Q: What is the target, and where does the nanobody sit on it? These are the starting sequences.

Target: MKAYTKLLASLVLLSGAYGAPGFANTPELSDKTFRTVNKVQELIATEKYADALSKLNSALSSTSKKQYDRAVLLQQMGFLYSLQDDYPKAAKYFADALSLNALPVPVAQHVRYSLAQLYLAEGQFKKSVATMNEWFKIAETTEEKPQAHAYITLASAYVQ

Nanobody: QVQLVESGGGVVQPGRSLRLSCAASGSTFSIDRMGWYRQAPGKQRELVASIHVFLGLTNYADSVKGRFTISRDNSKNTMYLQMNSLKPEDTAVYYCYARAMAAIGGGKSGRTNYWGQGTQVTVSS

The two are predicted to dock like this:
């Protein structure tokens, strides 16, 4: 059995990506938060969303002042609400996670792109445009160049 | 206003592989989920695999876990189903499915489902 099959299949890999090799300047999650994220991923994989939400809320209320741990937990809230089609709450939690400025740039960029797509799908076109403009601005400071799908997303938001 | 076109079906021997493709066109920017369903003779249509378009998160029916892989090419609005280690019980018509947000047209929180025409997969000696 592949370990990746039991983890949430995101392009930005979850618990492994948050503290594992492959992310430049990546801070480490506390052991407690790392285990919480793993458990939440298992609960999501078996569609036990209420249990996942309970775990995340408990962790957020009891997490240390470590901003990275908090940003990761807020990102997980965004994933959870996205899976339940509650895009307004998903967007709120993704925005909260980004506001802490604690996510590694590649992870933050993935969250920002997802947020822009949520805004676009909800008809919040101005927010989608603003989010994509920030995404492109930050992409200019990285070695990864924007791909065609990012330009299509921005253009779609403007045409609306 | 979304059109889905499947391809890649066929007749294969047990243990072999097939790759299905589903090309989405039209007003595709509001598609938030895609997936594959299948319907065998005399059975109801069942979910095989799904993917959340924005997050890349996947889900699989227990009967195909470890053998099938769903993926998507964001640049082409094309979804794939890689089907390995095929069994006779995988014989079915496979349908591409997409869900799009209806709110783009003026409403909130509505969803519209789109289906392809289906592609036949037959696994037999």
């Amino acid at each position: 059995m592949k370990a990746y099959t039991k983890l949430l299949a995101s392009l930005v890999l979850l618990s492994g990506a948050y503290g594992a090799p492959g992310f430049a300047n990546t801070p480490e999650l506390s052991d407690k938060t790392f285990r919480t994220v793993n458990k939440v991923q298992e609960l999501i994989a078996t569609e036990k969303y209420a249990d996942a939400l309970s775990k995340l809320n408990s962790a957020l209320s009891s997490t240390s002042k470590k901003q990275y741990d908090r940003a990761v937990l807020l990102q997980q809230m965004g994933f959870l609400y996205s899976l339940q089609d509650d895009y307004p709450k998903a967007a709120k939690y993704f925005a909260d996670a980004l506001s802490l400025n604690a996510l590694p740039v590649p992870v933050a960029q993935h969250v920002r792109y997802s947020l822009a797509q949520l805004y676009l799908a909800e008809g919040q076109f101005k927010k989608s445009v603003a989010t994509m403009n920030e995404w492109f601005k930050i992409a200019e400071t990285t070695e990864e160049k924007p791909q065609a799908h990012a330009y299509i997303t921005l253009a779609s938001a403007y045409v609306q | 206003q979304v059109q889905l076109v499947e391809s890649g079906g066929g007749v294969v021997q047990p243990g072999r592989s097939l790759r299905l493709s589903c090309a989405a066109s039209g007003s595709t920017f509001s598609i938030d989920r895609m997936g594959w369903y299948r319907q065998a003779p005399g059975k109801q249509r069942e979910l095989v695999a799904s993917i959340h378009v924005f997050l890349g998160l996947t889900n699989y029916a227990d009967s195909v876990k470890g053998r099938f892989t769903i993926s998507r090419d964001n640049s082409k609005n094309t979804m794939y189903l890689q089907m390995n280690s095929l069994k006779p019980e995988d014989t079915a018509v496979y349908y591409c499915y997409a869900r799009a947000m209806a709110a783009i047209g003026g409403g909130k929180s509505g969803r519209t489902n789109y289906w392809g025409q289906g592609t036949q997969v037959t696994v037999s000696s």

A: The target is a tetratricopeptide repeat protein from an unclassified Vibrio, possibly just one domain of it. The site is mostly helical, with target Phe79, Leu83, Tyr87 and Leu118 offering nonpolar surface and Asp85 adding a negative charge from a loop. Numbering is sequential along each chain and follows no antibody scheme. All structures and binding outcomes here are computed predictions, with no assay behind them.

Q: Each round mutates the template, the best nanobody so far. What do Arg33Lys in CDR1 and Phe54Met in CDR2 do?

A: They are predicted to impair binding severely, leaving no reliable pose. Arg33 forms a salt bridge with target Asp85 and hydrogen-bonds to the Leu83 backbone, while Phe54 lies against target Tyr87, Gln117, Leu118 and Ala121. Charge and hydrophobicity are conserved, so side-chain shape probably matters at one or both positions.

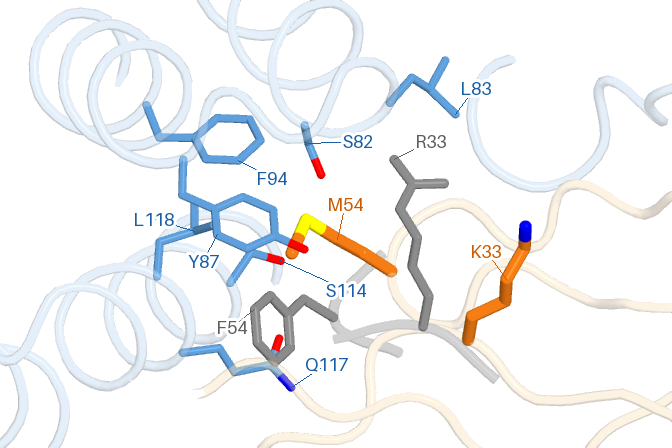
Phe54Met and Arg33Lys, with old side chains gray, new ones orange, and target residues including Leu83, Tyr87 and Leu118 blue. The close-ups each come from a single predicted structure, whose polar contacts are dashed; some don't hold up in repeat predictions, and the text doesn't count them.

Q: What about His52Ile in CDR2 with Met101Phe in CDR3?

A: This variant is far less likely to bind, by the model, and cannot be placed confidently. His52 hydrogen-bonds to target Tyr87, and Met101 touches that ring and target Ala121. Isoleucine cannot make the bond, and a rigid phenylalanine may crowd the area.

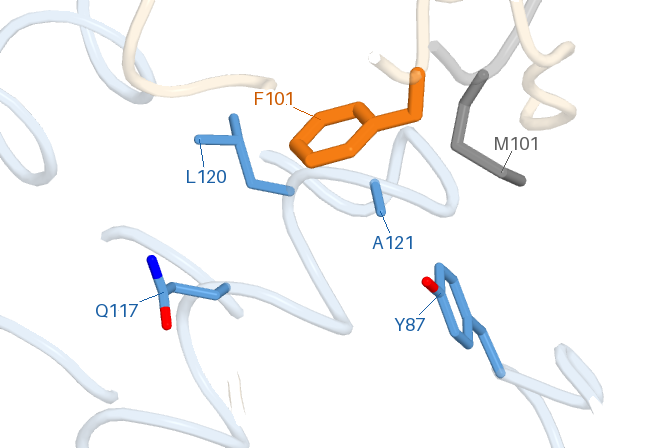
Met101Phe beside target Tyr87, Gln117, Leu120 and Ala121.

Q: How do Leu57Tyr in CDR2 and Ser109Arg in CDR3 fare?

A: The modelled interaction gets stronger, and this becomes the template. Leu57 touches target Ser10 and Leu83, whereas tyrosine spreads across target Lys6, Phe79 and Leu83. Ser109 has no steady partner, but the longer arginine hydrogen-bonds to the backbone of target Ala121 and rests against Glu122 and Gly123. Either gain could outweigh Phe54 losing contact with target Ala121.

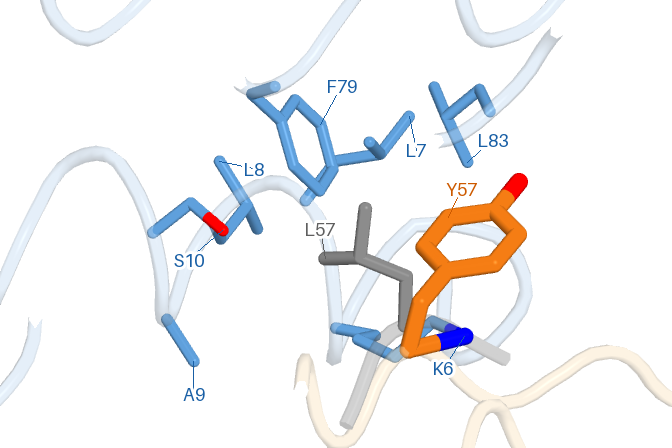
Leu57Tyr with target Lys6, Ser10, Phe79 and Leu83.

Q: What happens with Arg33Thr and Arg109Asn?

A: The pair underperforms badly in silico, with no dependable pose. Both replacements are short and neutral, so they probably forfeit Arg33's salt bridge with target Asp85 and the reach that lets both arginines bond to the target backbone.

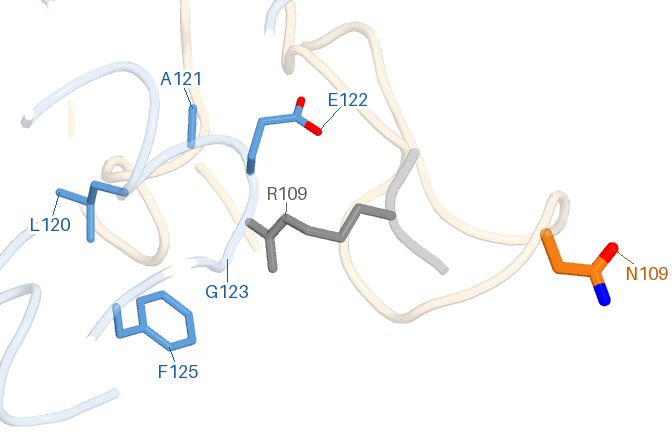
Arg109Asn laid onto the earlier design's pose, near target Ala121, Glu122 and Gly123.

Q: And Phe54Tyr with Arg99Asn in CDR3?

A: Predicted binding is much weaker, and the nanobody adopts a different pose. Residue 54 leaves target Tyr87, Gln117 and Leu118 for His110. Residue 99 trades its salt bridge with target Asp85 for glancing contact with Phe79 and Leu83. The added hydroxyl, the lost charge or both may disfavor the original arrangement.

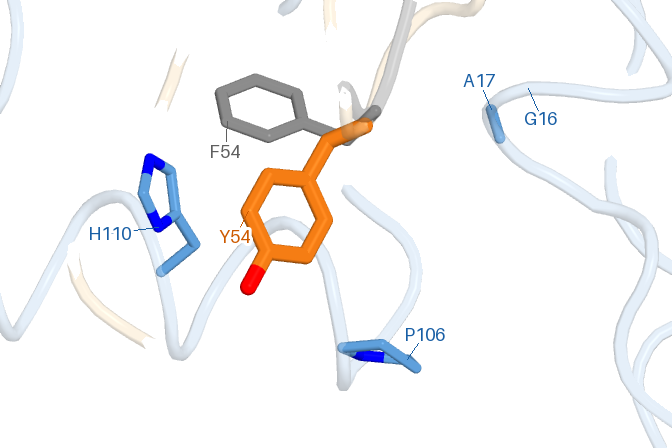
Phe54Tyr near target Pro106 and His110, with the old binder laid onto the new pose.

Q: What comes of Gly56Leu in CDR2 and Arg111Ser in CDR3?

A: Predicted binding is essentially unchanged, so the template stays. Gly56 has no steady contact, and leucine only grazes target Leu7. Serine gives up Arg111's packing and backbone hydrogen bond at target Asp85, which suggests those contacts are dispensable, unless the leucine compensates.

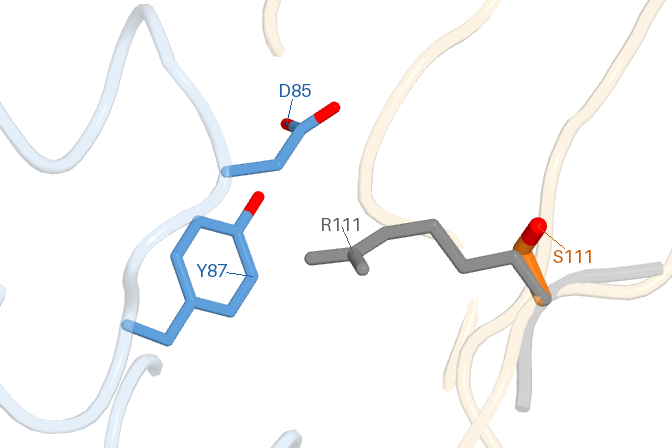
Arg111Ser beside target Asp85 and Tyr87.

Q: How about Leu55Phe in CDR2 with Arg99His?

A: By the model, binding becomes far less likely, and no trustworthy pose emerges. Leu55 nestles among target Phe79, Ser82 and Phe94, where a ring may be too bulky. Histidine, shorter than arginine and mostly neutral, is also a poor substitute in the salt bridge to target Asp85.

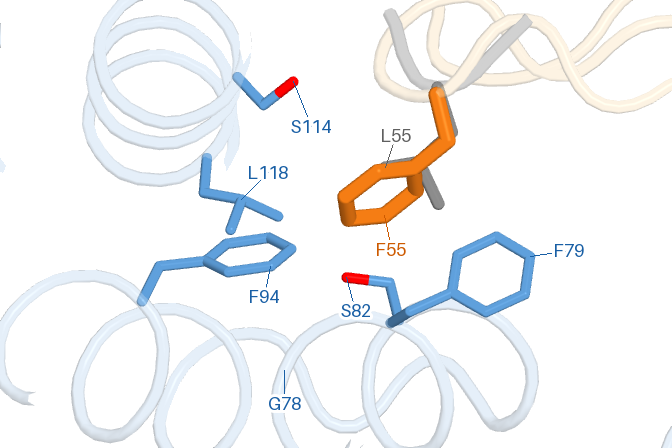
Leu55Phe laid onto the earlier design's pose, among target Phe79, Ser82 and Phe94.

Q: What do Phe29Ser in CDR1 and Phe54Leu do?

A: They weaken the modelled interaction greatly. Phe29 covers target Leu120, Ser156 and Gln160, while serine merely brushes the first two. Leu54 keeps target Gln117 but loses Tyr87 and Leu118. The nanobody's Leu55, Met101 and Arg109 also shed contacts, suggesting that the smaller side chains loosen the wider interface.

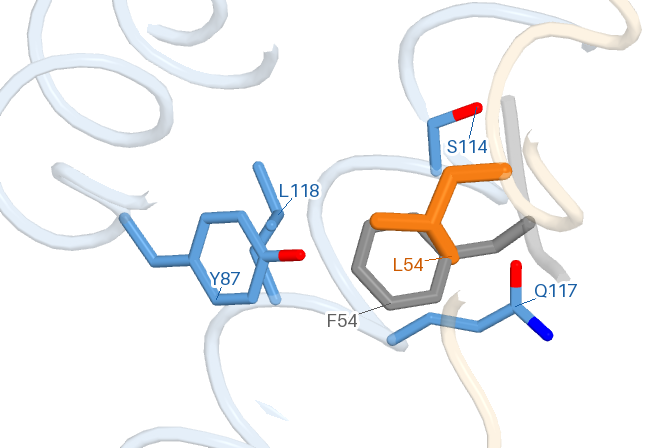
Phe54Leu with target Tyr87, Ser114, Gln117 and Leu118.

Q: And Leu55Trp together with Tyr57Phe?

A: These are predicted to impair binding heavily, and the pose is uncertain. Tryptophan may overfill the space Leu55 occupies by target Phe79 and Phe94. Phenylalanine preserves the ring that meets target Lys6, Phe79 and Leu83, so it seems the milder mutation, though its effect is not isolated.

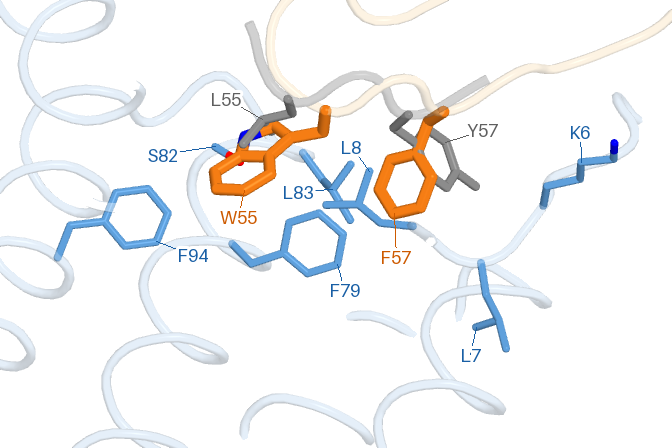
Leu55Trp and Tyr57Phe near target Lys6, Phe79, Leu83 and Phe94.

Q: What is the result of Arg109Asp with Arg111Ile?

A: The variant underperforms in silico. The arginines hydrogen-bond to the target backbone at Ala121 and Asp85, respectively, and neither replacement finds a lasting partner. The pose shifts, bringing Tyr57 against target Ile44. A more negative loop plausibly suits the target's acidic Asp85 and Glu122 less well.

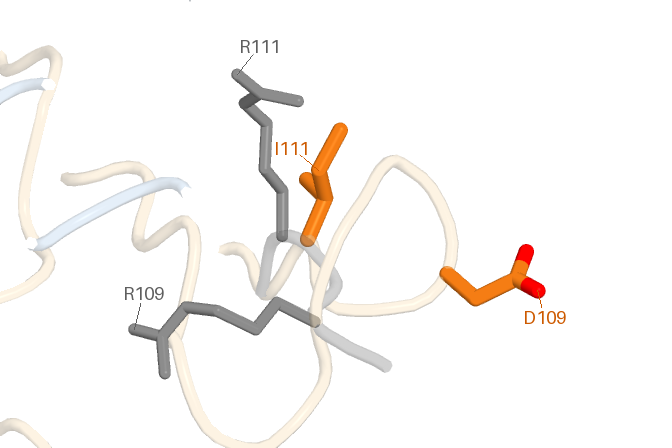
Arg109Asp and Arg111Ile, with the old binder laid onto the new pose and no target residue close enough to draw.

Q: What about Ala102Thr and Ala103Val in CDR3?

A: They are predicted to improve binding, and both join the template. Neither position touches the target steadily before or after, so contacts do not explain the gain. Beta-branched side chains restrict the backbone and might steady the loop, but that is conjecture.

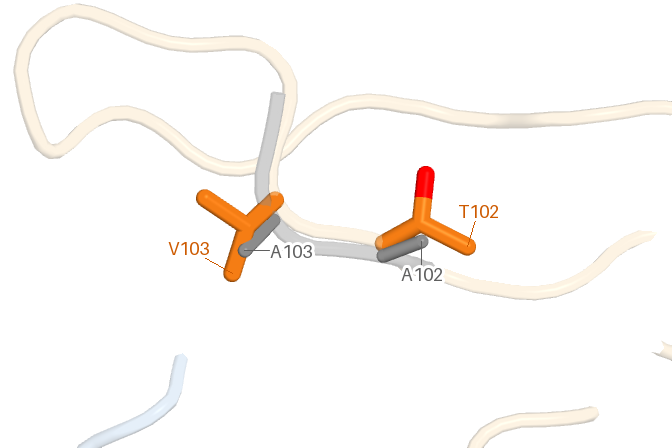
Ala102Thr and Ala103Val, with no target residue near enough to show.

Q: How do Phe54His and Arg109Tyr fare?

A: The modelled interaction gets far weaker, without a convincing pose. In this template Phe54 contacts target Tyr87, Ser114, Gln117 and Leu118, a patch that a smaller, more polar ring probably fills poorly. Tyrosine may also fail to reproduce Arg109's bond to the backbone of target Ala121.

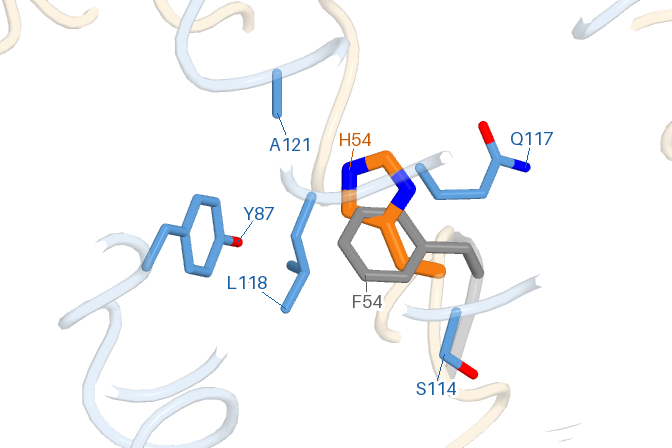
Phe54His among target Tyr87, Ser114, Gln117, Leu118 and Ala121.

Q: And Arg109Met with Arg111Ser?

A: This design is much less likely to bind, by the model, and its placement is unresolved. It removes both arginines that bond to the target backbone at Ala121 and Asp85. Because Arg111Ser is tolerated alongside Gly56Leu, suspicion falls on Met109 or the combined loss of charge, although the templates differ.

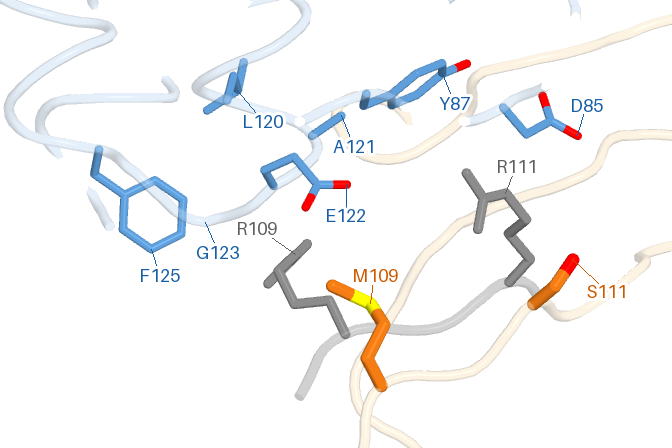
Arg109Met and Arg111Ser laid onto the earlier design's pose, near target Asp85, Ala121 and Glu122.

Q: What happens when Phe29Leu accompanies Phe54Tyr?

A: The pair is predicted to impair binding. The pose shifts, and residue 29 moves from target Leu120 and Gln160 to Ile152. Tyr54 stays on target Tyr87, Gln117 and Leu118, adds Ala121 and makes a backbone hydrogen bond to Ser114. Arg109 even gains a salt bridge with target Glu122. Losing the Phe29 ring or burying a hydroxyl may cost more than these gains return.

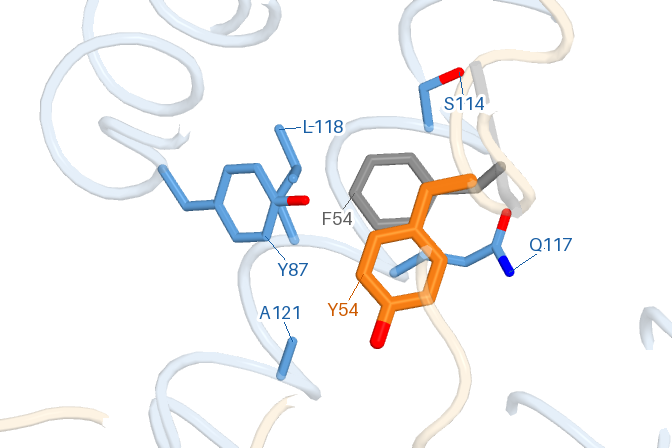
Phe54Tyr with target Tyr87, Ser114, Gln117, Leu118 and Ala121.

Q: What do Leu55Trp and Arg99Ala give?

A: They underperform by a wide margin in silico, yielding no credible pose. Alanine cannot replace Arg99's salt bridge with target Asp85, and tryptophan may again be too large for Leu55's place against target Phe79 and Ser82.

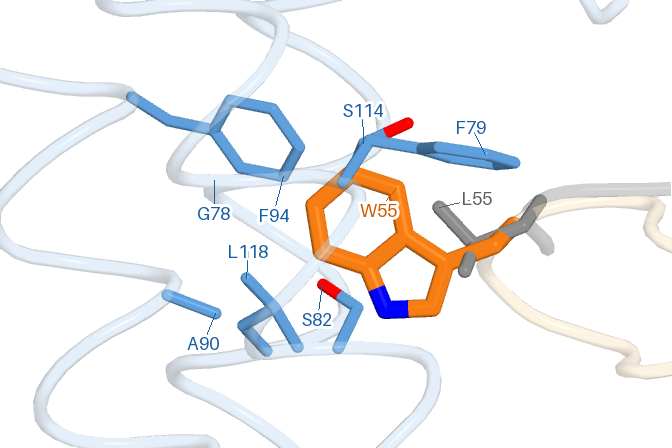
Leu55Trp laid onto the earlier design's pose, beside target Phe79, Ser82 and Phe94.

Q: How about Phe54Asn and Arg111Val?

A: Computed binding weakens sharply, and the nanobody has no well-defined position. Small, polar asparagine lacks the broad face that Phe54 presents to target Tyr87 and Leu118, and valine cannot make Arg111's hydrogen bond to target Asp85. Given the earlier tolerance at 111, the lost ring is the likelier cause.

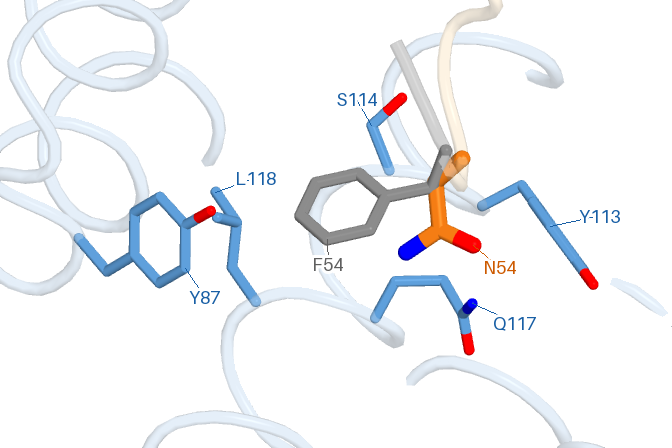
Phe54Asn laid onto the earlier design's pose, near target Tyr87, Gln117 and Leu118.

Q: What follows from Asp32Val in CDR1 with Gly56Met?

A: The modelled interaction gets much weaker. Asp32 sits near the like charge of target Asp85, but it also touches and hydrogen-bonds to target Tyr87. Valine keeps only the packing, and Met101 gains contact with the same ring. Residue 56 still has no steady partner. The hydrogen bond may be worth more than the repulsion costs, or methionine may disturb CDR2.

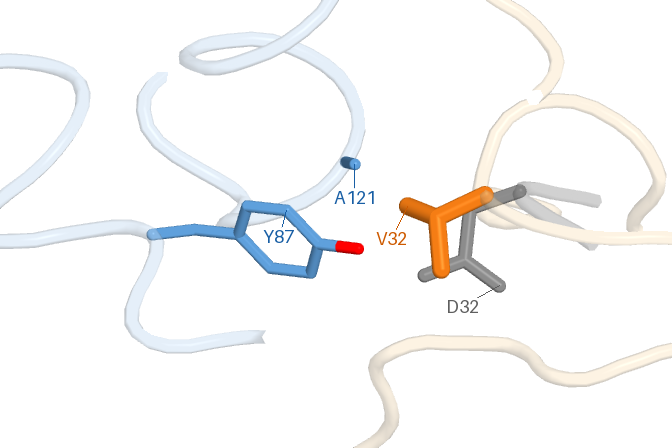
Asp32Val beside target Tyr87 and Ala121.

Q: And Met101Val with Gly106Ala in CDR3?

A: This variant outperforms the template in silico and replaces it. Valine keeps methionine's contact with target Ala121, residue 106 makes no steady contact either way, and Arg111 stops packing against target Asp85. The contacts offer no clear explanation, though both new residues are less flexible and might help order the loop.

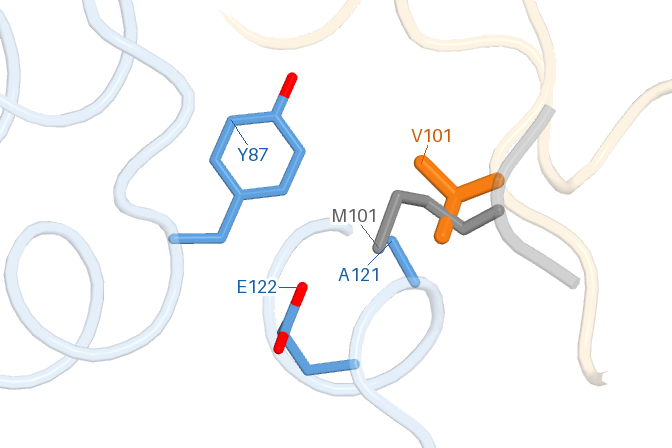
Met101Val with target Tyr87, Ala121 and Glu122.

Q: Which design comes out best overall?

A: The one carrying Leu57Tyr, Met101Val, Ala102Thr, Ala103Val, Gly106Ala and Ser109Arg. By the model, it is far more likely to bind than the starting nanobody, and its interface is predicted with confidence.

Its sequence is: QVQLVESGGGVVQPGRSLRLSCAASGSTFSIDRMGWYRQAPGKQRELVASIHVFLGYTNYADSVKGRFTISRDNSKNTMYLQMNSLKPEDTAVYYCYARAVTVIGAGKRGRTNYWGQGTQVTVSS

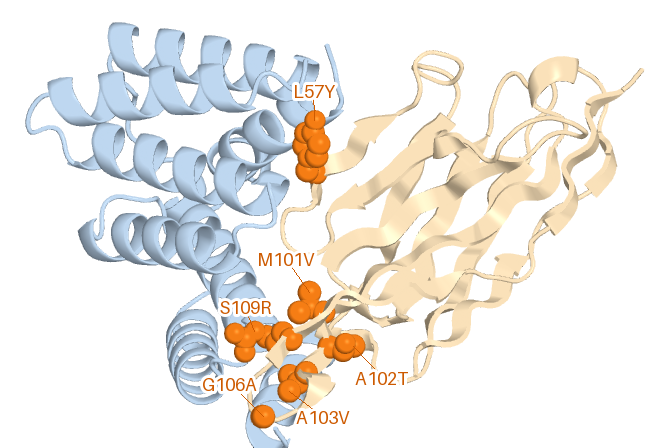
The whole final complex, with the target pale blue, the nanobody pale orange and side chains that differ from the start as orange spheres.

Q: So what does this target want from a binder?

A: The predictions favor a closely fitted hydrophobic CDR2. That means Phe54 against target Tyr87, Gln117, Leu118 and Ala121, a medium-sized Leu55 among target Phe79, Ser82, Leu83 and Phe94, and an aromatic Tyr57 over target Phe79 and Leu83. In CDR1, the ring of Phe29 covers target Leu120, Ser156 and Gln160.

Around that core they favor specific polar partners. Arg33 and Arg99 form salt bridges with target Asp85, while Asp32 and His52 hydrogen-bond to target Tyr87. In the final design, Arg109 engages target Glu122 through both a salt bridge and a backbone hydrogen bond. CDR3 also does well with a compact Val101 on target Ala121, and with Thr102, Val103 and Ala106, which lack steady contacts.

The predictions disfavor designs that replace Phe54 or Phe29, enlarge Leu55, remove the hydrogen bonds to target Tyr87, or give up arginine at 33, 99 or 109. Arg111 appears more negotiable. Since every round pairs two mutations, each position's individual preference remains an inference.